# Designing a minibinder for a tick lipocalin

The target is a putative salivary lipocalin from Ornithodoros turicata.

Target sequence: MIQLATFLTACLLLGAVHGNAGTKKKTGCNEGNTVSQVLAALQKETYYLTRTTNTTREPCYFLSAQGLNEECVSGTPVTYGYKEGKKWFNVTEGVTEEKDEKSKKEHRFPSGLRGPLSGKKVSVQGDNCFVLRLQDEIELWVTKAFVDTSTCCKSTFDKITKNQTSQTTYEPDFC

Starting binder sequence: MKKRDKRTRASLEMAMDEDGIDATITVRRKDENGEFITIARFPFEVVTEAEAYARYDEVLKEYLQ

In silico complex, binder last:
């Protein structure tokens, strides 16, 4: 039983957004993306961890901020979760951004979070994917429609991890 | 506008199955050594996620202003 769709609290609004950009999409991935851009993507759609170099990660990991209102005092509320057996476990926590000219922390999530974002740098971002990195821990996140699709993020992940062990963490029939 | 308290964080954990939701709200605060220490914990049971988030919002307003 997955309950990611609707939240009815003072910090949560039902946002029915039909985005009609009308702009021509650019090819490939961007390398200069910020934490704010990843958070905005999470507010629009749920992302699933499909590949990681962390071989102890549970299956069916997801990230979402859909239906979550940024007016909360704790920062941008983000939910992560995973499946263990037939049970779903999720955690919602506020993610604050820190901008520091010296450290350029706007490209790196704060440390001390409970979830998979903790301390991670945004390596690349495409329209339906992003890659996070903390030292040797590299993560490929994609939207559900793209879990089996070749993306610029997957190409980047494969290049970066060419000489590392990695695992697949998403199975459509199980997740 | 008041500044957010960077030393205090809250999280909502949920374990969900067909019978319901076991939830826990945890409030942590950064100590002098930079480590987050739990200062409050609120376990509860609810039927819907919306109920859990409503309680989470109340805790956020109380502890993190």
């Amino acid at each position: 039983m997955i309950q990611l769709a609707t939240f009815l609290t003072a910090c949560l609004l039902l946002g029915a957004v039909h985005g009609n950009a009308g702009t021509k999409k650019k090819t490939g991935c961007n390398e200069g993306n910020t934490v704010s851009q990843v958070l905005a993507a999470l507010q629009k759609e749920t992302y699933y961890l499909t590949r990681t170099t962390n071989t102890t990660r549970e299956p069916c990991y997801f990230l979402s901020a859909q239906g979550l209102n940024e007016e909360c005092v704790s920062g941008t509320p983000v939910t992560y979760g995973y499946k263990e057996g037939k049970k779903w476990f999720n955690v919602t926590e506020g993610v604050t951004e820190e901008k520091d000219e010296k450290s350029k922390k706007e490209h790196r999530f704060p440390s001390g979070l409970r979830g998979p974002l903790s301390g991670k740098k945004v390596s690349v971002q495409g329209d339906n994917c992003f890659v996070l990195r903390l030292q040797d821990e590299i993560e490929l996140w994609v939207t559900k429609a793209f879990v089996d699709t070749s993306t610029c993020c997957k190409s980047t992940f494969d290049k970066i991890t060419k000489n590392q062990t990695s695992q697949t963490t998403y199975e459509p029939d199980f997740c | 506008m008041k500044k957010r308290d960077k030393r205090t964080r809250a999280s909502l954990e949920m374990a969900m199955d067909e019978d319901g939701i076991d939830a826990t709200i945890t409030v942590r605060r950064k100590d002098e050594n930079g480590e987050f220490i739990t200062i409050a914990r609120f376990p509860f049971e609810v039927v819907t996620e919306a109920e859990a988030y409503a309680r989470y919002d109340e805790v956020l307003k109380e502890y993190l202003q």

Every structure and outcome here comes from computation, with nothing measured at the bench.

## The binder's helix and first strand

If the binder carries Leu60 to Lys and Gln65 to Ser, does binding get stronger? No, it is predicted to weaken sharply. In the starting design, our baseline, the helix residue Leu60 rests against target Cys72 and Val73, while Gln65 has no steady partner. The variant cannot be placed reliably on the target, and neither mutation can be blamed alone.

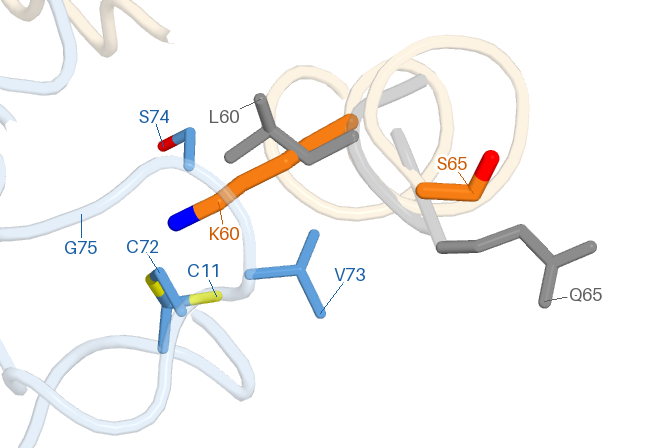
Leu60 to Lys and Gln65 to Ser are overlaid on the baseline pose, with old side chains gray, new ones orange, and target residues, including Cys72 and Val73, blue. Only one of the repeated predictions is pictured each time, with dashes for its possible hydrogen bonds; a bond that most other predictions lack is treated as absent in the text.

Do Ala10 to Leu, Glu13 to Phe and Leu64 to Ala cost us anything? Yes, much predicted binding is lost, and no convincing pose remains. In the baseline, Ala10 grazes target residues 92 to 94, Leu64 meets target Ser74, and Glu13 lies against target Val91 while forming a salt bridge with target Arg114. Phenylalanine cannot make that bridge, which may contribute.

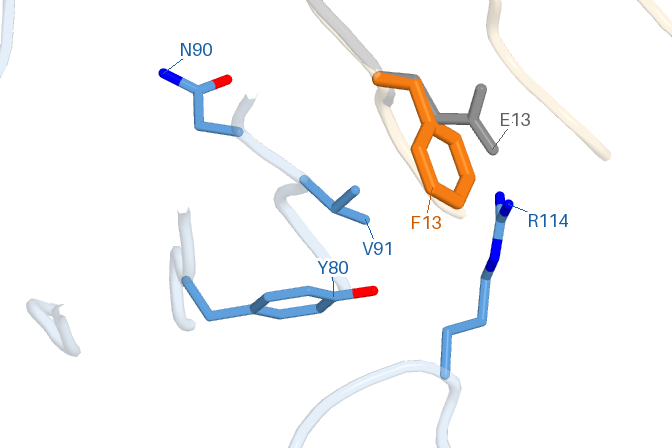
Glu13 to Phe is overlaid on the baseline pose beside target Val91 and Arg114.

What is your view: do Arg4 to Ser, Ser11 to Glu and Leu12 to Gln make the binder stick better? No, modelled binding is far worse. The original residues hydrogen-bond to target Val73, Arg114 and Thr92, respectively. Leu12 bonds through its backbone, as glutamine also could, but without a trustworthy pose we cannot tell what gives way.

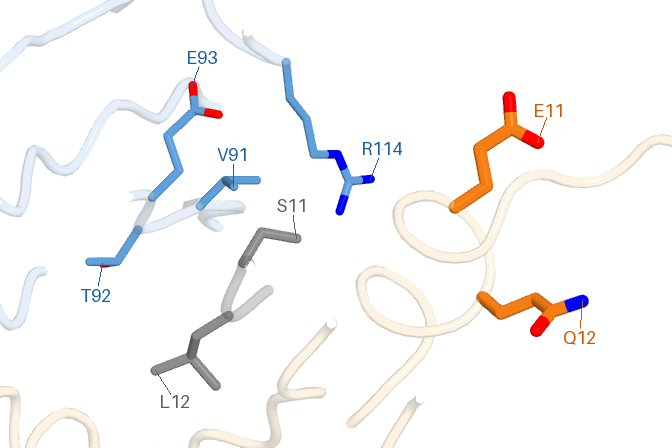
Ser11 to Glu and Leu12 to Gln are overlaid on the baseline pose near target Thr92 and Arg114.

Would a variant with Asp17 to Ile, Ala50 to Gly and Leu64 to Phe beat the baseline? Probably not; it is predicted to fall far short, with its placement uncertain. Isoleucine cannot keep Asp17's salt bridge to target Lys87. Glycine may loosen the helix where Ala50 brushes target Leu8 and Thr9, and phenylalanine may crowd target Ser74.

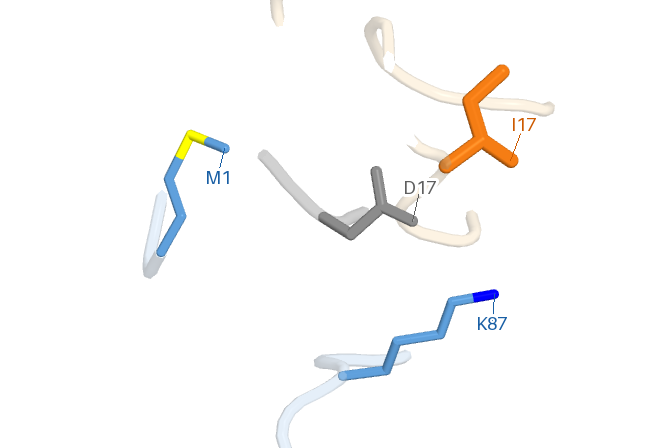
Asp17 to Ile is overlaid on the baseline pose near target Lys87.

Should we prioritize Asp57 to Thr? Yes, predicted binding rises, and this becomes the baseline. The helix aspartate sits against target Cys11, whereas threonine only skims target Thr9 and Cys72. Those contacts do not explain the gain, though shedding a charge beside uncharged residues may help.

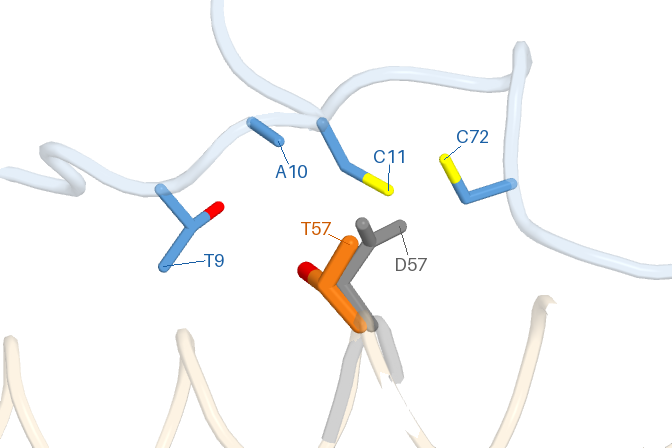
Asp57 to Thr appears with target Thr9, Cys11 and Cys72.

How about Tyr53 to Val: better binder, worse binder, or equivalent? Worse, by prediction. Tyrosine reaches from the helix to touch and hydrogen-bond with target Thr92. Valine makes no lasting contact, presumably because it is short and lacks a hydroxyl.

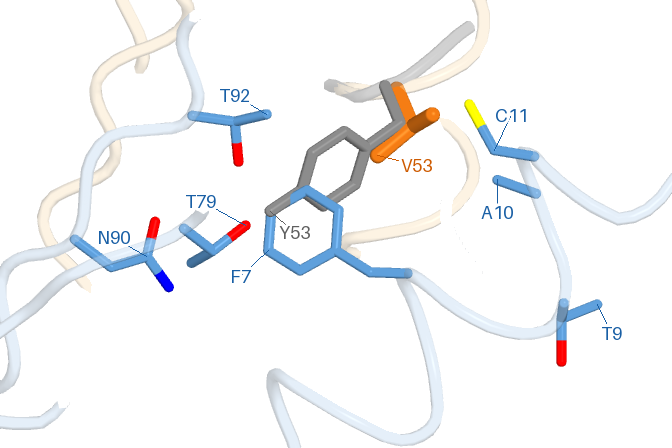
Tyr53 to Val appears with target Thr9, Asn90 and Thr92.

If the binder carries Met14 to Gln and Leu60 to Lys, does binding strengthen? Yes, it is predicted to, and both mutations are kept. Strand position 14 retains its backbone hydrogen bond to target Asn90 but stops packing against it. Position 60 trades target Cys72 and Val73 for a salt bridge with target Glu71, and the pose shifts. The same lysine featured in the first round's loss, so its effect may depend on its company.

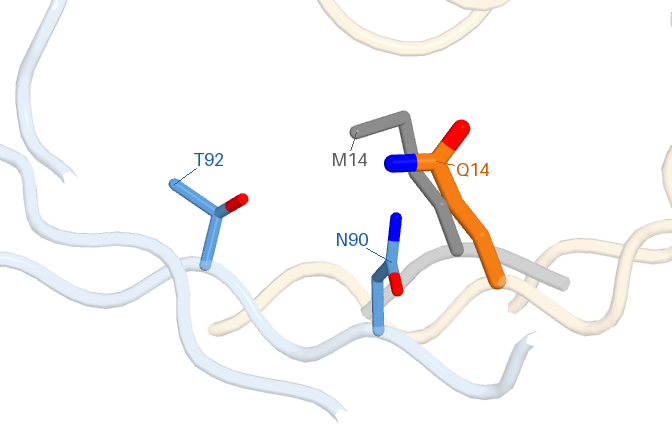
Met14 to Gln appears with target Asn90 and Thr92.

## Around target Lys87, Trp88 and Arg114

Does Met16 to Lys cost us anything? Yes, the computed loss is large. Both residues make the backbone hydrogen bond to target Trp88, but only methionine nestles against that tryptophan. A new hydrogen bond from binder Gln14 to target Asn90 does not compensate, suggesting that nonpolar contact matters here.

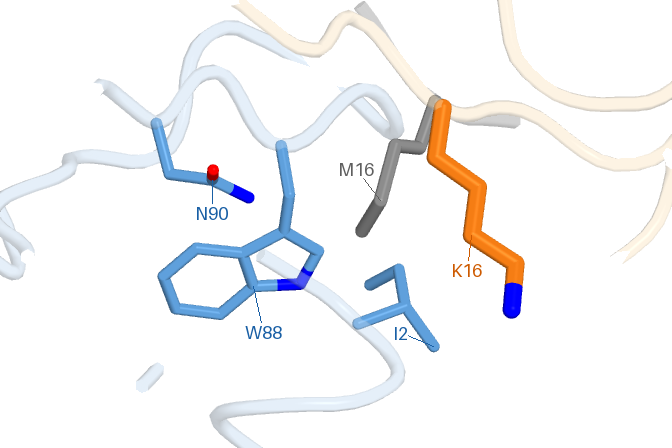
Met16 to Lys appears with target Trp88 and Asn90.

Would you expect Ser11 to Glu and Tyr53 to Phe to make the binder stick better? They make predicted binding far worse, leaving no dependable pose. Ser11 hydrogen-bonds to target Arg114, and Tyr53 now leans on target Leu68 and bonds to the backbone of target Asn69. Each mutation removes a hydroxyl, and either loss could matter.

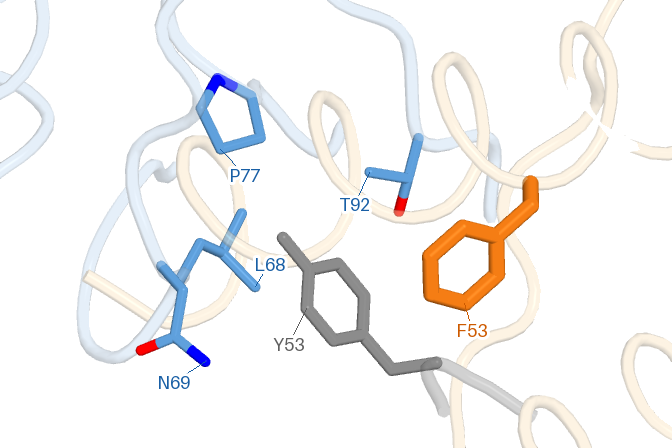
Tyr53 to Phe is overlaid on the baseline pose near target Leu68 and Asn69.

If we build Asp17 to Asn, Ile37 to Arg and Val47 to Pro together, do we beat the baseline? Most likely, yes; predicted binding improves, and all three carry forward. Asn17 hydrogen-bonds to target Lys87, which aspartate merely rests against in the preceding baseline. Binder Gln14 also gains packing and a hydrogen bond with target Asn90. Positions 37, in the third strand, and 47, in a loop, lack steady target contacts before and after, but could act through the fold.

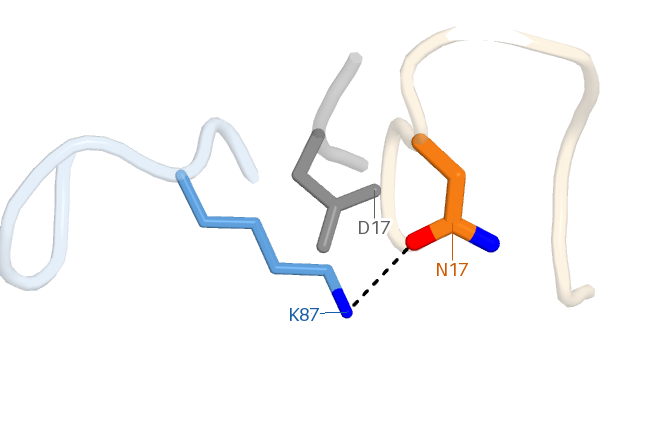
Asp17 to Asn appears with target Lys87.

Does Ala15 to Glu deserve priority? Not particularly; predicted binding is about unchanged, so alanine stays. Glutamate keeps the strand's contact with target Phe89 and adds a salt bridge to target Lys87, while binder Phe36 loses touch with target Gly112. These changes may offset each other.

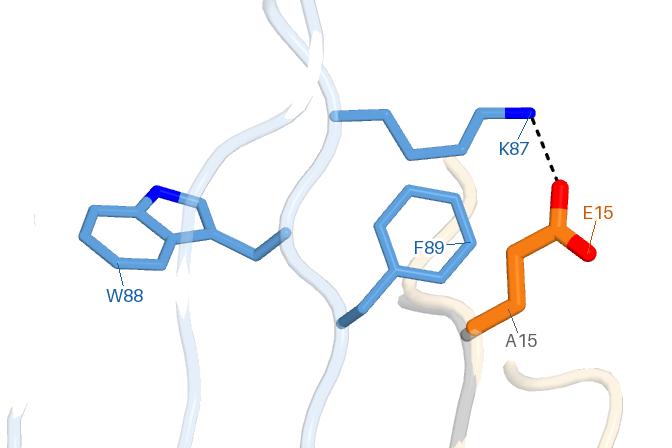
Ala15 to Glu appears with target Lys87 and Phe89.

## The binder's N-terminal loop and the adjoining strand

Is Arg4 to Lys better, worse, or equivalent? Equivalent in the prediction, and the baseline stands. The loop arginine lies against target Val73, while lysine finds no stable partner, so that contact seems to add little.

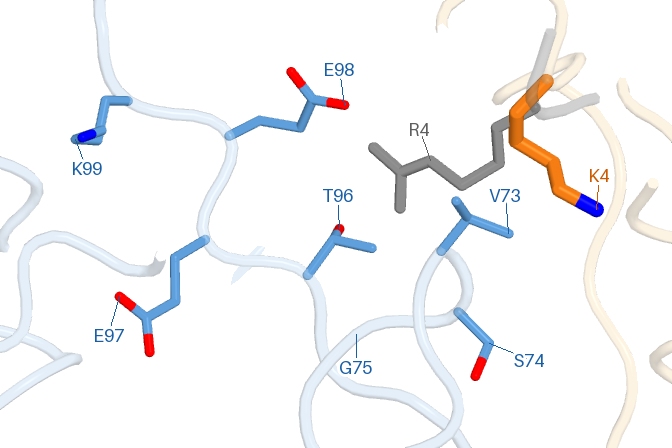
Arg4 to Lys appears with target Val73 and Glu98.

With Arg4 to Gln, Arg9 to Leu and Gln14 to Arg, does binding get stronger? No, it is expected to weaken greatly, and the pose is unresolved. Arg4 touches target Val73, Arg9 has no steady contact in this baseline, and Gln14 fits against target Asn90 with hydrogen bonds. A longer, charged arginine may spoil that fit, though this round does not isolate it.

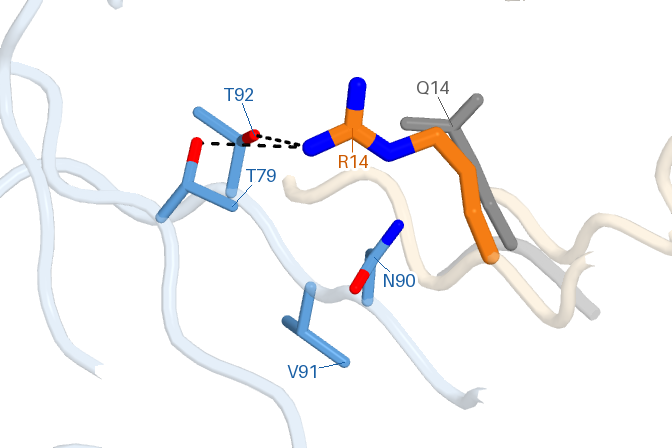
Gln14 to Arg is overlaid on the baseline pose near target Asn90.

Is there a price for Met1 to Phe? No, modelled binding holds, though without a gain we keep methionine. Neither residue engages the target consistently from the tip of the loop.

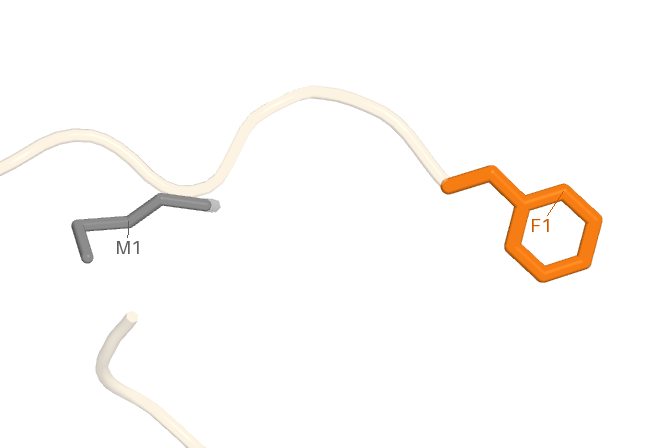
Met1 to Phe appears with the old binder laid onto the new pose and no target residue close enough to draw.

Do you think Gln14 to Leu and Ala15 to Gly improve the grip? No, predicted binding is much worse, with no reliable placement. Leucine lacks an amide to bond with target Asn90. Glycine removes the methyl group that meets target Phe89 and may make the strand too flexible. Either could be responsible.

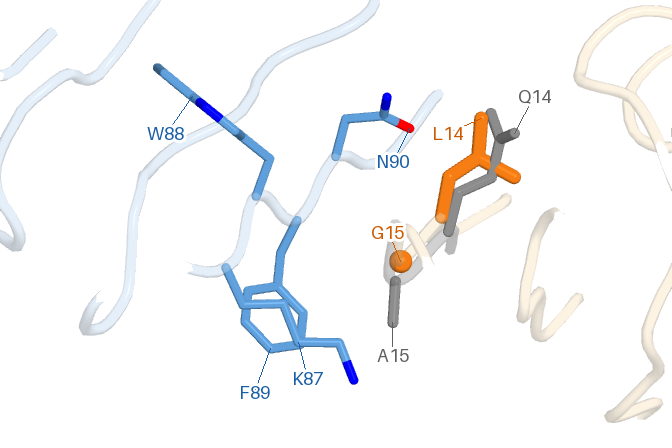
Gln14 to Leu and Ala15 to Gly are overlaid on the baseline pose near target Phe89 and Asn90.

Would Arg4 to Gln, Ser11 to Val and Glu13 to Pro together outdo the baseline? Probably not; predicted binding falls far short, and no credible pose emerges. Besides changing the residue against target Val73, this round removes two polar side chains that engage target Arg114. Proline may also distort the strand beside target Val91.

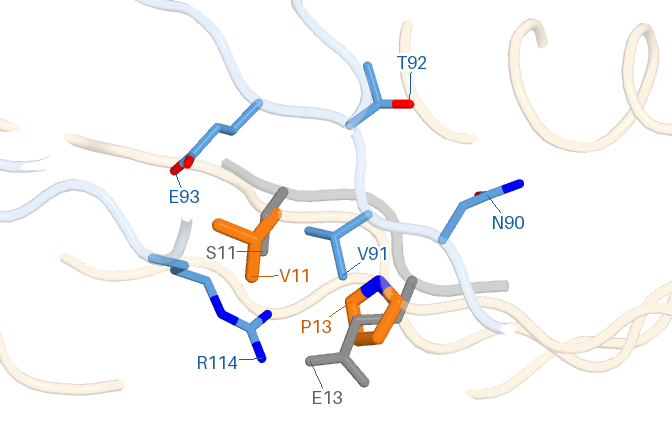
Ser11 to Val and Glu13 to Pro are overlaid on the baseline pose near target Val91 and Arg114.

Should Arg4 to His move up our list? There is no particular reason; computed binding stays level, and we retain arginine. Histidine gives up the contact with target Val73, and binder Phe36 parts from target Gly112, suggesting that both contacts are dispensable.

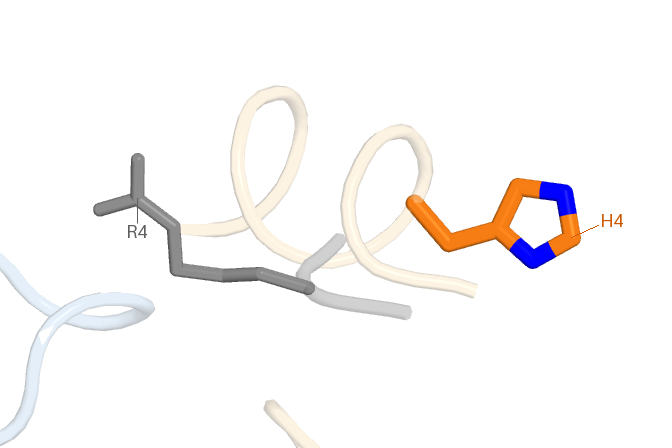
Arg4 to His appears with the old binder laid onto the new pose and no target residue within drawing range.

## What the target asks of a binder

The best design carries Met14 to Gln, Asp17 to Asn, Ile37 to Arg, Val47 to Pro, Asp57 to Thr and Leu60 to Lys. It has a confidently modelled interface and is predicted to bind far better than the start.

Final binder sequence: MKKRDKRTRASLEQAMNEDGIDATITVRRKDENGEFRTIARFPFEVPTEAEAYARYTEVKKEYLQ

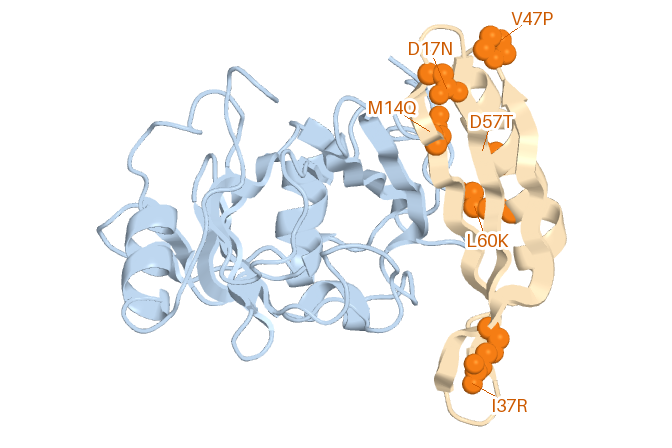
The final complex shows the target in pale blue, the binder in pale orange and the mutated side chains as orange spheres.

The predictions favor a binder strand whose positions 12, 14 and 16 pair backbone to backbone with target Thr92, Asn90 and Trp88. Along it, they favor a small hydroxyl at 11 and an acid at 13 for target Arg114, neutral amides at 14 and 17 for target Asn90 and Lys87, alanine or glutamate at 15 against target Phe89, and nonpolar methionine at 16. The preferences at 11, 13, 14 and 17 rest on combined mutations and are less certain.

On the helix, they favor tyrosine at 53 and threonine over aspartate at 57. Lys60 arrives with a gain, but its salt bridge is absent from the final interface. Loop positions 1 and 4 tolerate the single mutations tried. The predictions argue against lysine at 16, valine at 53 and, more tentatively, putting glycine or proline in the pairing strand or replacing the partners of target Arg114.